The target is a bacterial adenylate cyclase, with the sequence: MAVEIERKFLVTGTNWQESISRSTHYHQGYLAADQQITVRIRKAEDIAYLTLKGKRCQISRAEYEYPVPLGDAEELLQLCGRRTVQKVRHLVEHQGHTWEVDVFDGENAPLVIAELELQSEAEPFSLPDWLGKEVSTDPCYSNSYLANNPYSTW

The starting binder is a nanobody, numbered sequentially along its chain: DVQLVESGGGLVQPGGSLRLSCAYSGSISGSFIMDWYRQAPGKERELVAGIIIGIETNADSTNYADSVKGRFTISRDSAKNTVYLQMNSLKPEDTAVYYCNALLFGDRRRKQYWGQGTQVTVSS

Predicted structure:
Amino acid sequence: MAVEIERKFLVTGTNWQESISRSTHYHQGYLAADQQITVRIRKAEDIAYLTLKGKRCQISRAEYEYPVPLGDAEELLQLCGRRTVQKVRHLVEHQGHTWEVDVFDGENAPLVIAELELQSEAEPFSLPDWLGKEVSTDPCYSNSYLANNPYSTW
Amino acid sequence: DVQLVESGGGLVQPGGSLRLSCAYSGSISGSFIMDWYRQAPGKERELVAGIIIGIETNADSTNYADSVKGRFTISRDSAKNTVYLQMNSLKPEDTAVYYCNALLFGDRRRKQYWGQGTQVTVSS
């Protein structure tokens, strides 16, 4: 069993753009999403995964992830209908940690969220000065919520 | 756990060529990205080239920094678990420590692994 531990923040500054090391286009959809589990199909460029995530407890949740053929992922994304999210994920280096700064497209524009995945809940890290409010436990900023409740409708 | 070992660095004259190797080992499941970064003294680390390594698809695709396009080529030999950076027409500006980096998508552990680096020096 895998555990995802992450911290999530709104982004208020722009100087992170000078430190982008890699950018990846994501197209993801939700085949199922409820209080106990989410089932997500994600296409990151030409790489695709099926991900099952359990209920979030504080900043951590169980995660199971399986590579899937790209053609299958494209068909599964069609089955998701409108329950999708598109974004560009930028990797940004800050003092020994790599941040994932997601710039949302479409109905979720112009939302920008920074995420940091951790090895443990107690792992120390430095806060970049371009971060705003921490939203790690706010379900409205989850990708599954945004897929069903686009930022443009808030 | 994933280990990355770079080799192939050295001293070369301007206009010369070098081939860097990055051997990877450990448990890697699914598709991933292997990147070459470089860091010159007093500068930030910058992405040089990357390759998407697909296990079940035609997902192998490459990208390059503008400063190296047409001169550097990234490739792989999956039978040897090795990624190469062929560097041609080298310039003094290419002098740096070169690092390979494995970027894994979405597991319960670190998403990035770094090698120790190999020095490339281009001087006349």

Every structure and binding outcome described here is computed, not measured.

## Trial 1: positions 105 and 106

From what the model says, leucine in place of Phe105 with serine in place of Gly106, both in the binder's CDR3 loop, likely enhances binding. Phenylalanine lies against the target's Ala44, Ile47 and Tyr49; the smaller leucine keeps Ala44 and Ile47 and exchanges Tyr49 for Thr24. Glycine only grazes the target's Glu65, whereas serine hydrogen-bonds to it. The binder's Asp107 also gains a backbone hydrogen bond to Glu65, although its Gln112 loses a bond to the target's Thr98. Better anchoring of the loop may explain the gain, and this pair of replacements enters the baseline, the best design so far.

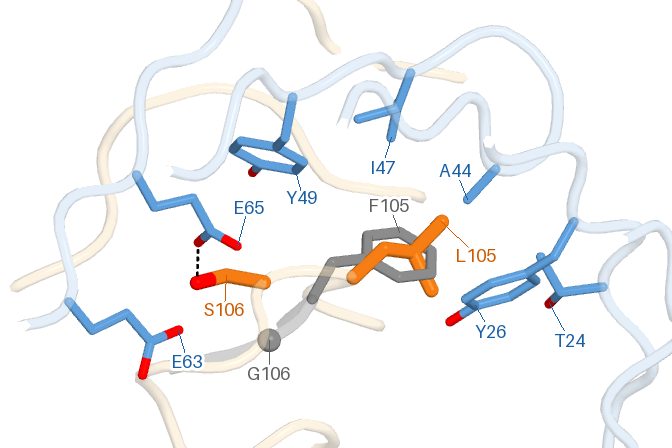
Leucine in place of Phe105 and serine in place of Gly106 near the target's Ala44, Ile47 and Glu65, with old side chains gray, new ones orange and target residues blue. Dashes in these pictures mark polar contacts in a single prediction; the text counts only contacts that most of the models share.

## Trial 2: positions 52 and 106

Phenylalanine in place of Ile52, in CDR2, with tyrosine in place of Ser106 is computed to give much weaker binding. In the baseline, Ile52 rests against the target's Asp46 and Ile47, and Ser106 bonds to its Glu65. The variant has no reliable pose, so its contacts are unknown. Either aromatic ring could be too bulky for its site, and neither is kept.

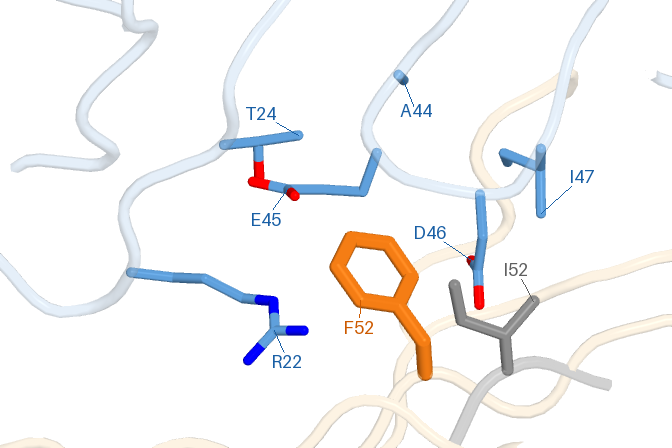
Phenylalanine in place of Ile52, near the target's Asp46 and Ile47.

## Trial 3: positions 29 and 105

The model output for aspartate in place of Ser29, in CDR1, with isoleucine in place of Leu105 is improved binding. Position 29 has no lasting target contact with either side chain. Isoleucine, branched nearer the backbone than leucine, retains the target's Ile47 but draws away from Thr24 and Ala44.

Nearby, the binder's Ser106 meets the target's Tyr49, and its Arg108 gains a backbone hydrogen bond to Glu65. The binder's Lys111 loses salt bridges to the target's Glu100 and Glu117, while its Arg110 gains one to Glu6. The benefit may come from the loop settling differently. Both replacements join the baseline.

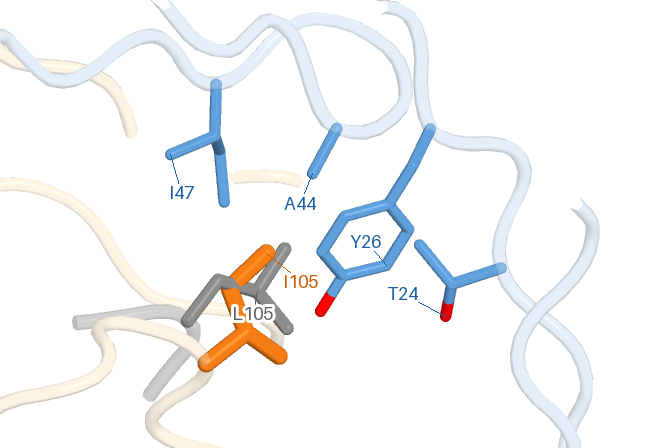
Isoleucine in place of Leu105, near the target's Thr24, Ala44 and Ile47.

## Trial 4: positions 54, 55 and 104

Threonine in place of Gly54, alanine in place of Ile55 and methionine in place of Leu104 likely enhance binding, according to the model. In CDR2, Thr54 brushes the target's Asp46, which glycine does not steadily reach, and Ala55 gives up isoleucine's contact with the target's Pro67. Position 104 has no persistent contact before or after. These contacts do not explain the gain, but all three replacements are carried forward.

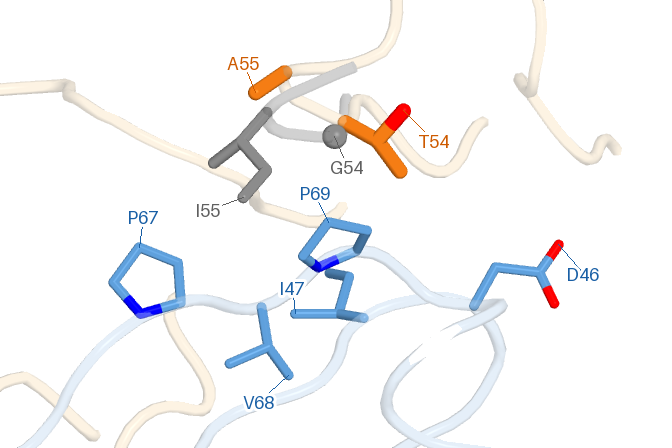
Threonine in place of Gly54 and alanine in place of Ile55, near the target's Asp46 and Pro67.

## Trial 5: positions 33, 108 and 112

For leucine in place of Ile33, serine in place of Arg108 and arginine in place of Gln112, the computed result is far weaker binding. Ile33, in CDR1, lightly touches the target's Arg22, Thr24 and Ile47, while leucine leans on Arg22. Ser108 keeps the backbone bond to the target's Glu65 and adds another hydrogen bond there, but loses arginine's bond to the backbone of Glu63.

Arg112 preserves glutamine's packing against the target's Leu91, and adds a hydrogen bond to Ser21 and a salt bridge to Glu93. Attractive new contacts evidently do not guarantee a better prediction, and the baseline stands.

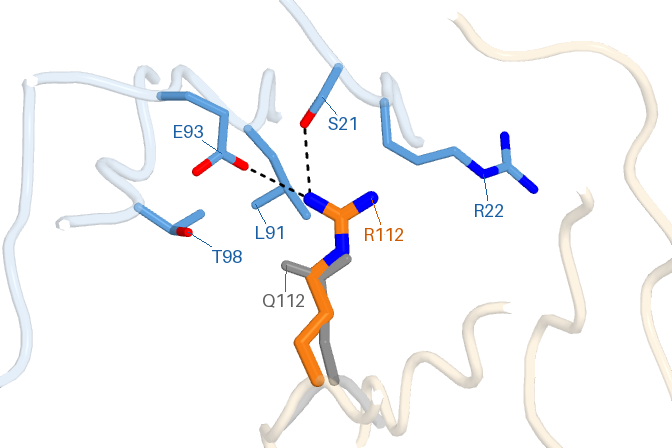
Arginine in place of Gln112, near the target's Ser21, Leu91 and Glu93.

## Trial 6: positions 105 and 112

With leucine in place of Ile105 and arginine in place of Gln112, the model reports essentially unaltered binding. Ile105, which in the current baseline touches the target's Ala44 and Ile47, gives way to a leucine touching Thr24 and Ala44. Arg112 again bonds to the target's Ser21 and lies against Leu91. Elsewhere, the binder's Ser61 loses its hydrogen bond to the target's Asp46, and its Arg108 loses the backbone bond to Glu65. Gains and losses may cancel, and the baseline is unchanged.

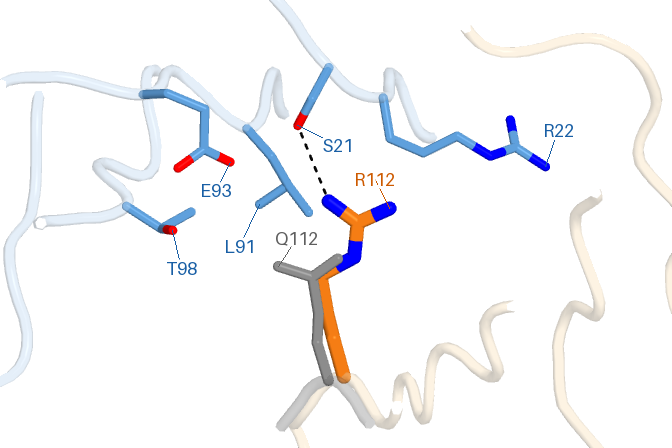
Arginine in place of Gln112, beside the target's Ser21, Arg22 and Leu91.

## Trial 7: positions 108 and 112

From what the model says, serine in place of Arg108 with arginine in place of Gln112 likely diminishes binding. Arg112 reaches the target's Ser21, Leu91 and Glu93, while the short Ser108 bonds to Glu65 but not to the backbone of Glu63. Since Arg112 is tolerated in trial 6, losing the long, positive Arg108 beside these glutamates is the likelier cost. Neither replacement is kept.

This variant differs from that of trial 5 only in retaining Ile33, and it fares less badly. Leu33 therefore appears harmful in this background.

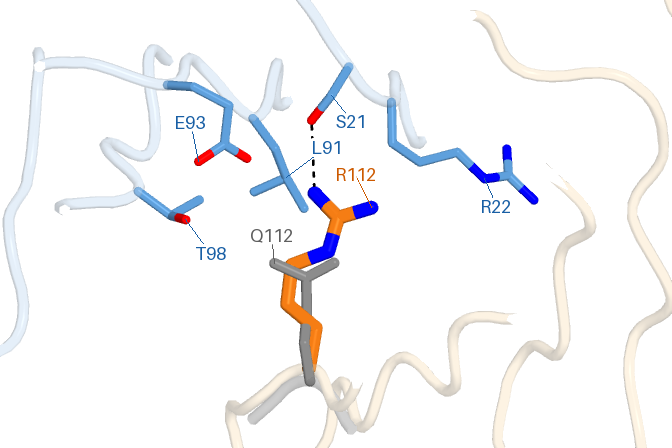
Arginine in place of Gln112, with the target's Ser21, Leu91, Glu93 and Thr98.

## Trial 8: positions 32, 105 and 107

Valine in place of Phe32, valine in place of Ile105 and tyrosine in place of Asp107 are computed to weaken binding greatly, leaving no dependable pose. In the baseline, Phe32 only skims the target's Ile47, and Ile105 packs against it and Ala44.

Asp107 forms salt bridges with the target's Arg40, Arg42 and Lys53, a positive cluster that presumably offsets repulsion from the nearby Glu63 and Glu65. A neutral tyrosine cannot supply that charge pairing. This is a plausible cause, though the valines may contribute, and all three replacements are dropped.

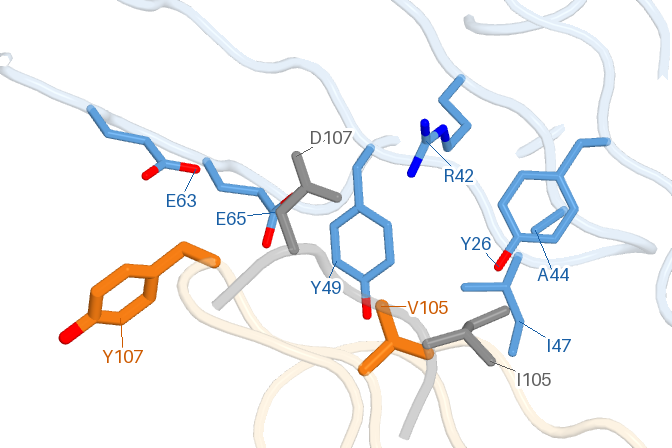
Tyrosine in place of Asp107 and valine in place of Ile105, overlaid on the baseline pose near the target's Arg42, Ala44 and Ile47.

## Trial 9: positions 54, 103 and 107

The model output for isoleucine in place of Thr54, proline in place of Leu103 and glutamine in place of Asp107 is severely impaired binding. No trustworthy pose emerges. Thr54 has only a glancing contact with the target's Asp46, but Leu103 packs against its Leu91, and proline could both lose that contact and distort CDR3. Glutamine is polar yet lacks the charge that pairs Asp107 with the positive cluster. The baseline remains.

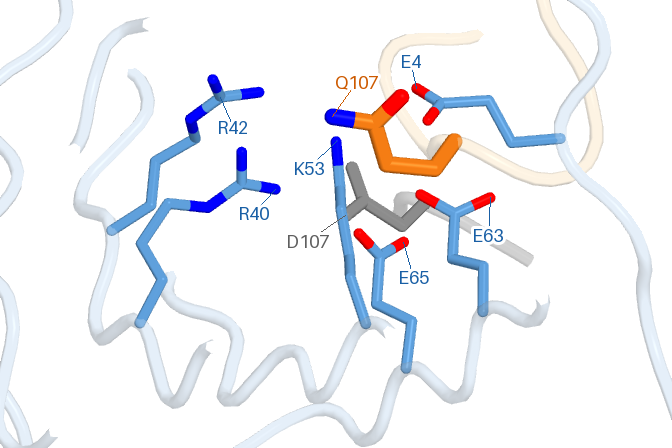
Glutamine in place of Asp107, near the target's Arg40, Arg42 and Lys53.

## Trial 10: positions 31, 106 and 107

Histidine in place of Ser31, proline in place of Ser106 and tryptophan in place of Asp107 likely diminish binding sharply, and the model cannot place the variant with confidence. In the baseline, Ser31 sits against the target's Ile47, where histidine would need more room. Proline has no hydroxyl to offer the target's Glu65, and tryptophan puts a large neutral ring where Asp107 makes its salt bridges. Any of these could be responsible, and none is retained.

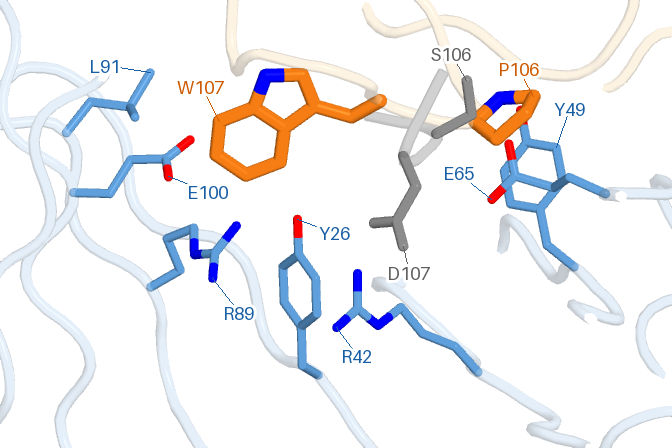
Proline in place of Ser106 and tryptophan in place of Asp107, overlaid on the baseline pose near the target's Arg42, Tyr49 and Glu65.

## Trial 11: positions 33 and 105

Leucine in place of Ile33 with leucine in place of Ile105 gives weaker computed binding. Position 33 keeps its faint contacts with the target's Arg22, Thr24 and Ile47. Leu105 again trades the target's Ile47 for Thr24, and the binder's Arg108 again loses its backbone bond to Glu65. Because Leu105 is tolerated in trial 6 and Leu33 is costly in trial 5, suspicion falls on Leu33, although its contacts do not show why. The baseline keeps both isoleucines.

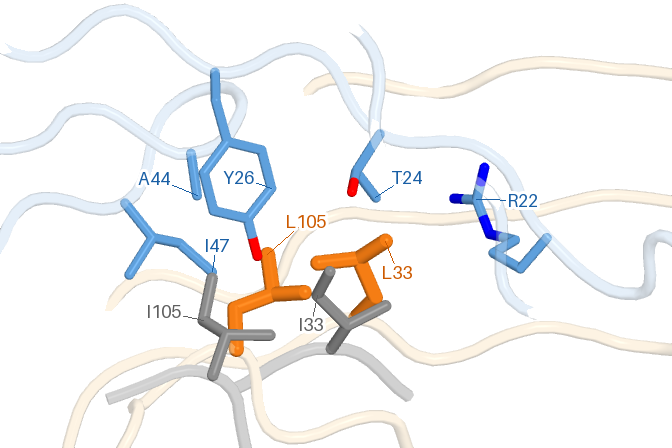
Leucines in place of Ile33 and Ile105, near the target's Arg22, Thr24, Ala44 and Ile47.

## Trial 12: positions 35, 105 and 106

For glutamate in place of Asp35, valine in place of Ile105 and alanine in place of Ser106, the model reports greatly impaired binding and no secure pose. Asp35, in CDR1, forms a salt bridge with the target's Arg22; glutamate keeps the charge but may hold it too far out. Valine offers less surface to the target's Ala44 and Ile47, and alanine lacks serine's hydroxyl for Glu65. Individually conservative replacements can thus be costly together, and these are discarded.

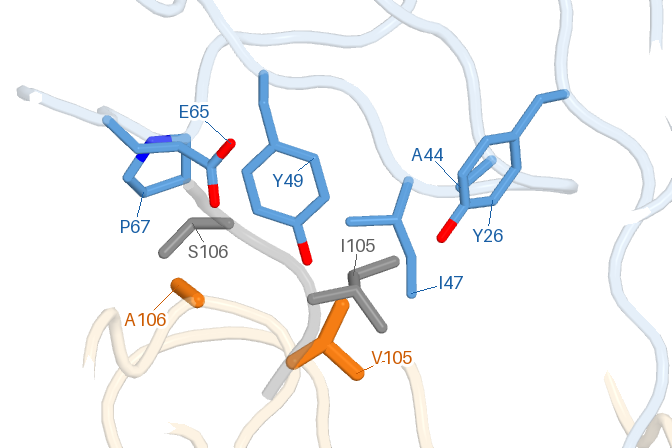
Valine in place of Ile105 and alanine in place of Ser106, near the target's Ala44, Ile47, Tyr49 and Glu65.

## Trial 13: positions 105 and 107

From what the model says, lysine in place of Ile105 with glutamine in place of Asp107 likely diminishes binding greatly. The pose is uncertain, but lysine would bring a charge to the nonpolar patch at the target's Ala44 and Ile47, while glutamine removes the charge facing its positive cluster. Neither is adopted. Every variant lacking Asp107 fares very poorly, although each carries other replacements too.

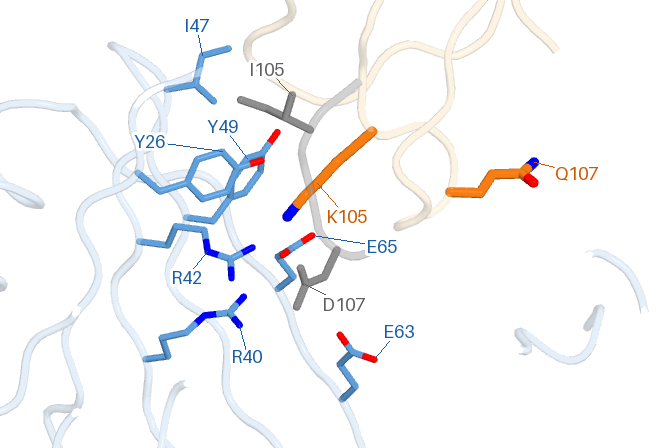
Lysine in place of Ile105 and glutamine in place of Asp107, overlaid on the baseline pose near the target's Arg40, Arg42 and Ile47.

## Trial 14: positions 106 and 110

Isoleucine in place of Ser106 with tryptophan in place of Arg110 is computed to bind far more weakly, without a credible pose. Ser106 fits against the target's Tyr49 and bonds to Glu65, a bond isoleucine's side chain cannot make. Arg110 forms salt bridges with the target's Glu6 and Glu100 despite the nearby Arg89, and tryptophan forfeits that charge. Both replacements put hydrophobic groups at polar sites, which may explain the result. The baseline holds.

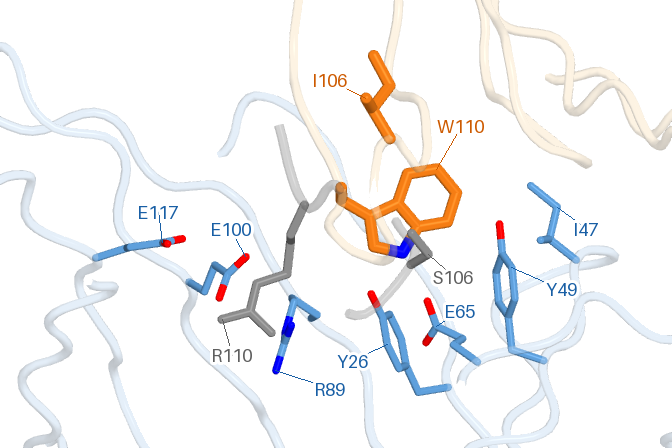
Isoleucine in place of Ser106 and tryptophan in place of Arg110, overlaid on the baseline pose near the target's Tyr49, Glu65 and Glu100.

## Trial 15: positions 35 and 54

The model output for arginine in place of Asp35 with valine in place of Thr54 is strongly impaired binding, with no well-defined pose. Valine resembles threonine in size, and Thr54 scarcely reaches the target's Asp46. The charge reversal is the likelier cause, since it would turn attraction to the target's Arg22 into repulsion. Both replacements are set aside.

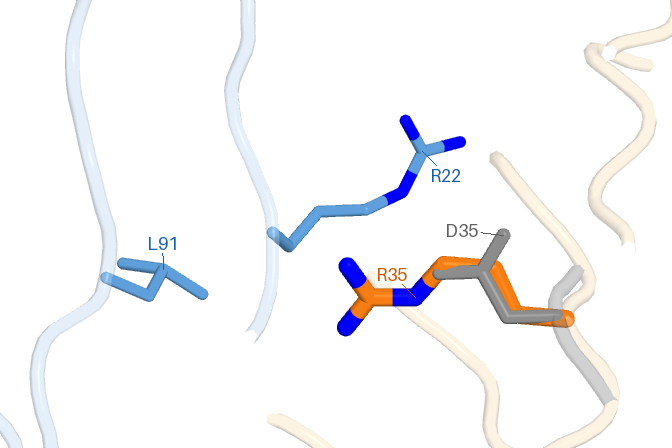
Arginine in place of Asp35, overlaid on the baseline pose near the target's Arg22 and Leu91.

## Trial 16: positions 35, 52 and 108

Serine in place of Asp35, leucine in place of Ile52 and lysine in place of Arg108 likely diminish binding, and the modelled binder adopts a different pose. Ser35 bonds to the target's Gln17 instead of pairing with Arg22. Leu52 leaves the target's Glu45 and Ile47 and only grazes Thr14 and Val112. Lys108 leaves the target's Glu63 and Glu65 for Ser23, Thr24 and a salt bridge with Glu45. These contacts reflect movement of the whole binder, so they say little about each replacement's fit at its original site. None is kept.

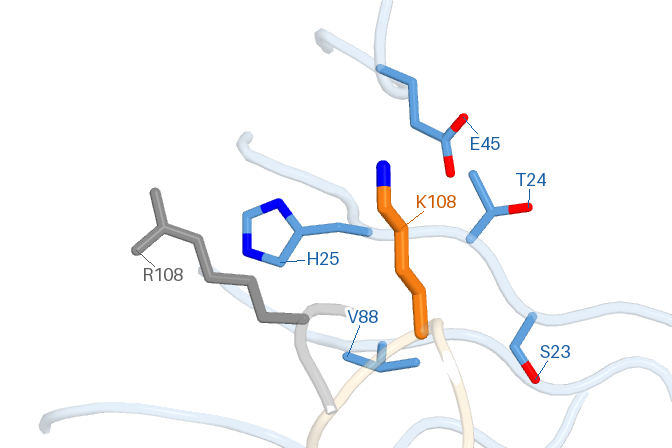
Lysine in place of Arg108 near the target's Ser23, Thr24 and Glu45, with the baseline overlaid on the variant.

## The final design and the target's preferences

The best design is the baseline from trial 4, carrying Asp29, Thr54, Ala55, Met104, Ile105 and Ser106. It is predicted to bind far better than the starting nanobody, with moderate confidence in the interface.

Its sequence is: DVQLVESGGGLVQPGGSLRLSCAYSGSIDGSFIMDWYRQAPGKERELVAGIIITAETNADSTNYADSVKGRFTISRDSAKNTVYLQMNSLKPEDTAVYYCNALMISDRRRKQYWGQGTQVTVSS

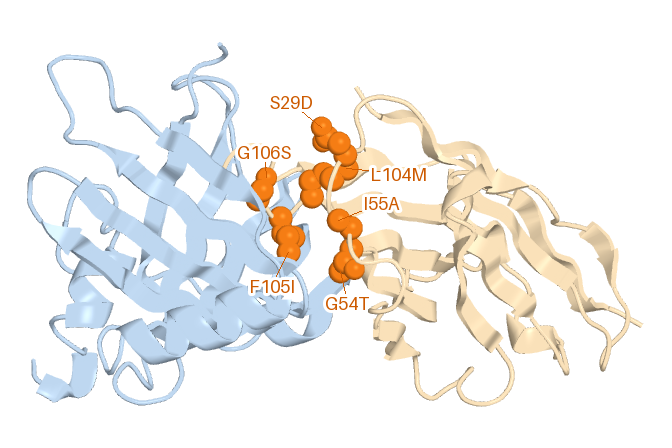
The whole final complex, with the target pale blue, the binder pale orange and side chains that differ from the start as orange spheres.

The predictions favor an interface carried largely by CDR3, although replacements tested in groups leave individual contributions uncertain. Binder position 105 suits isoleucine, or perhaps leucine, against the target's Ala44 and Ile47. Position 106 suits a small hydrogen-bonding serine beside Glu65, and 107 an aspartate facing Arg40, Arg42 and Lys53. Arginines are favored at 108, by the target's Glu63 and Glu65, and at 110, by Glu6 and Glu100. The binder's Leu103 and Gln112 cover the target's Leu91, and arginine at 112 brings no evident gain.

Outside CDR3, the predictions favor aspartate at 35 opposite the target's Arg22, isoleucine at 52 against its Ile47, and isoleucine over leucine at 33. They argue against removing or reversing the paired charges, putting aromatic bulk at 52 or 106, introducing proline at 103 or 106, and placing valine or lysine at 105.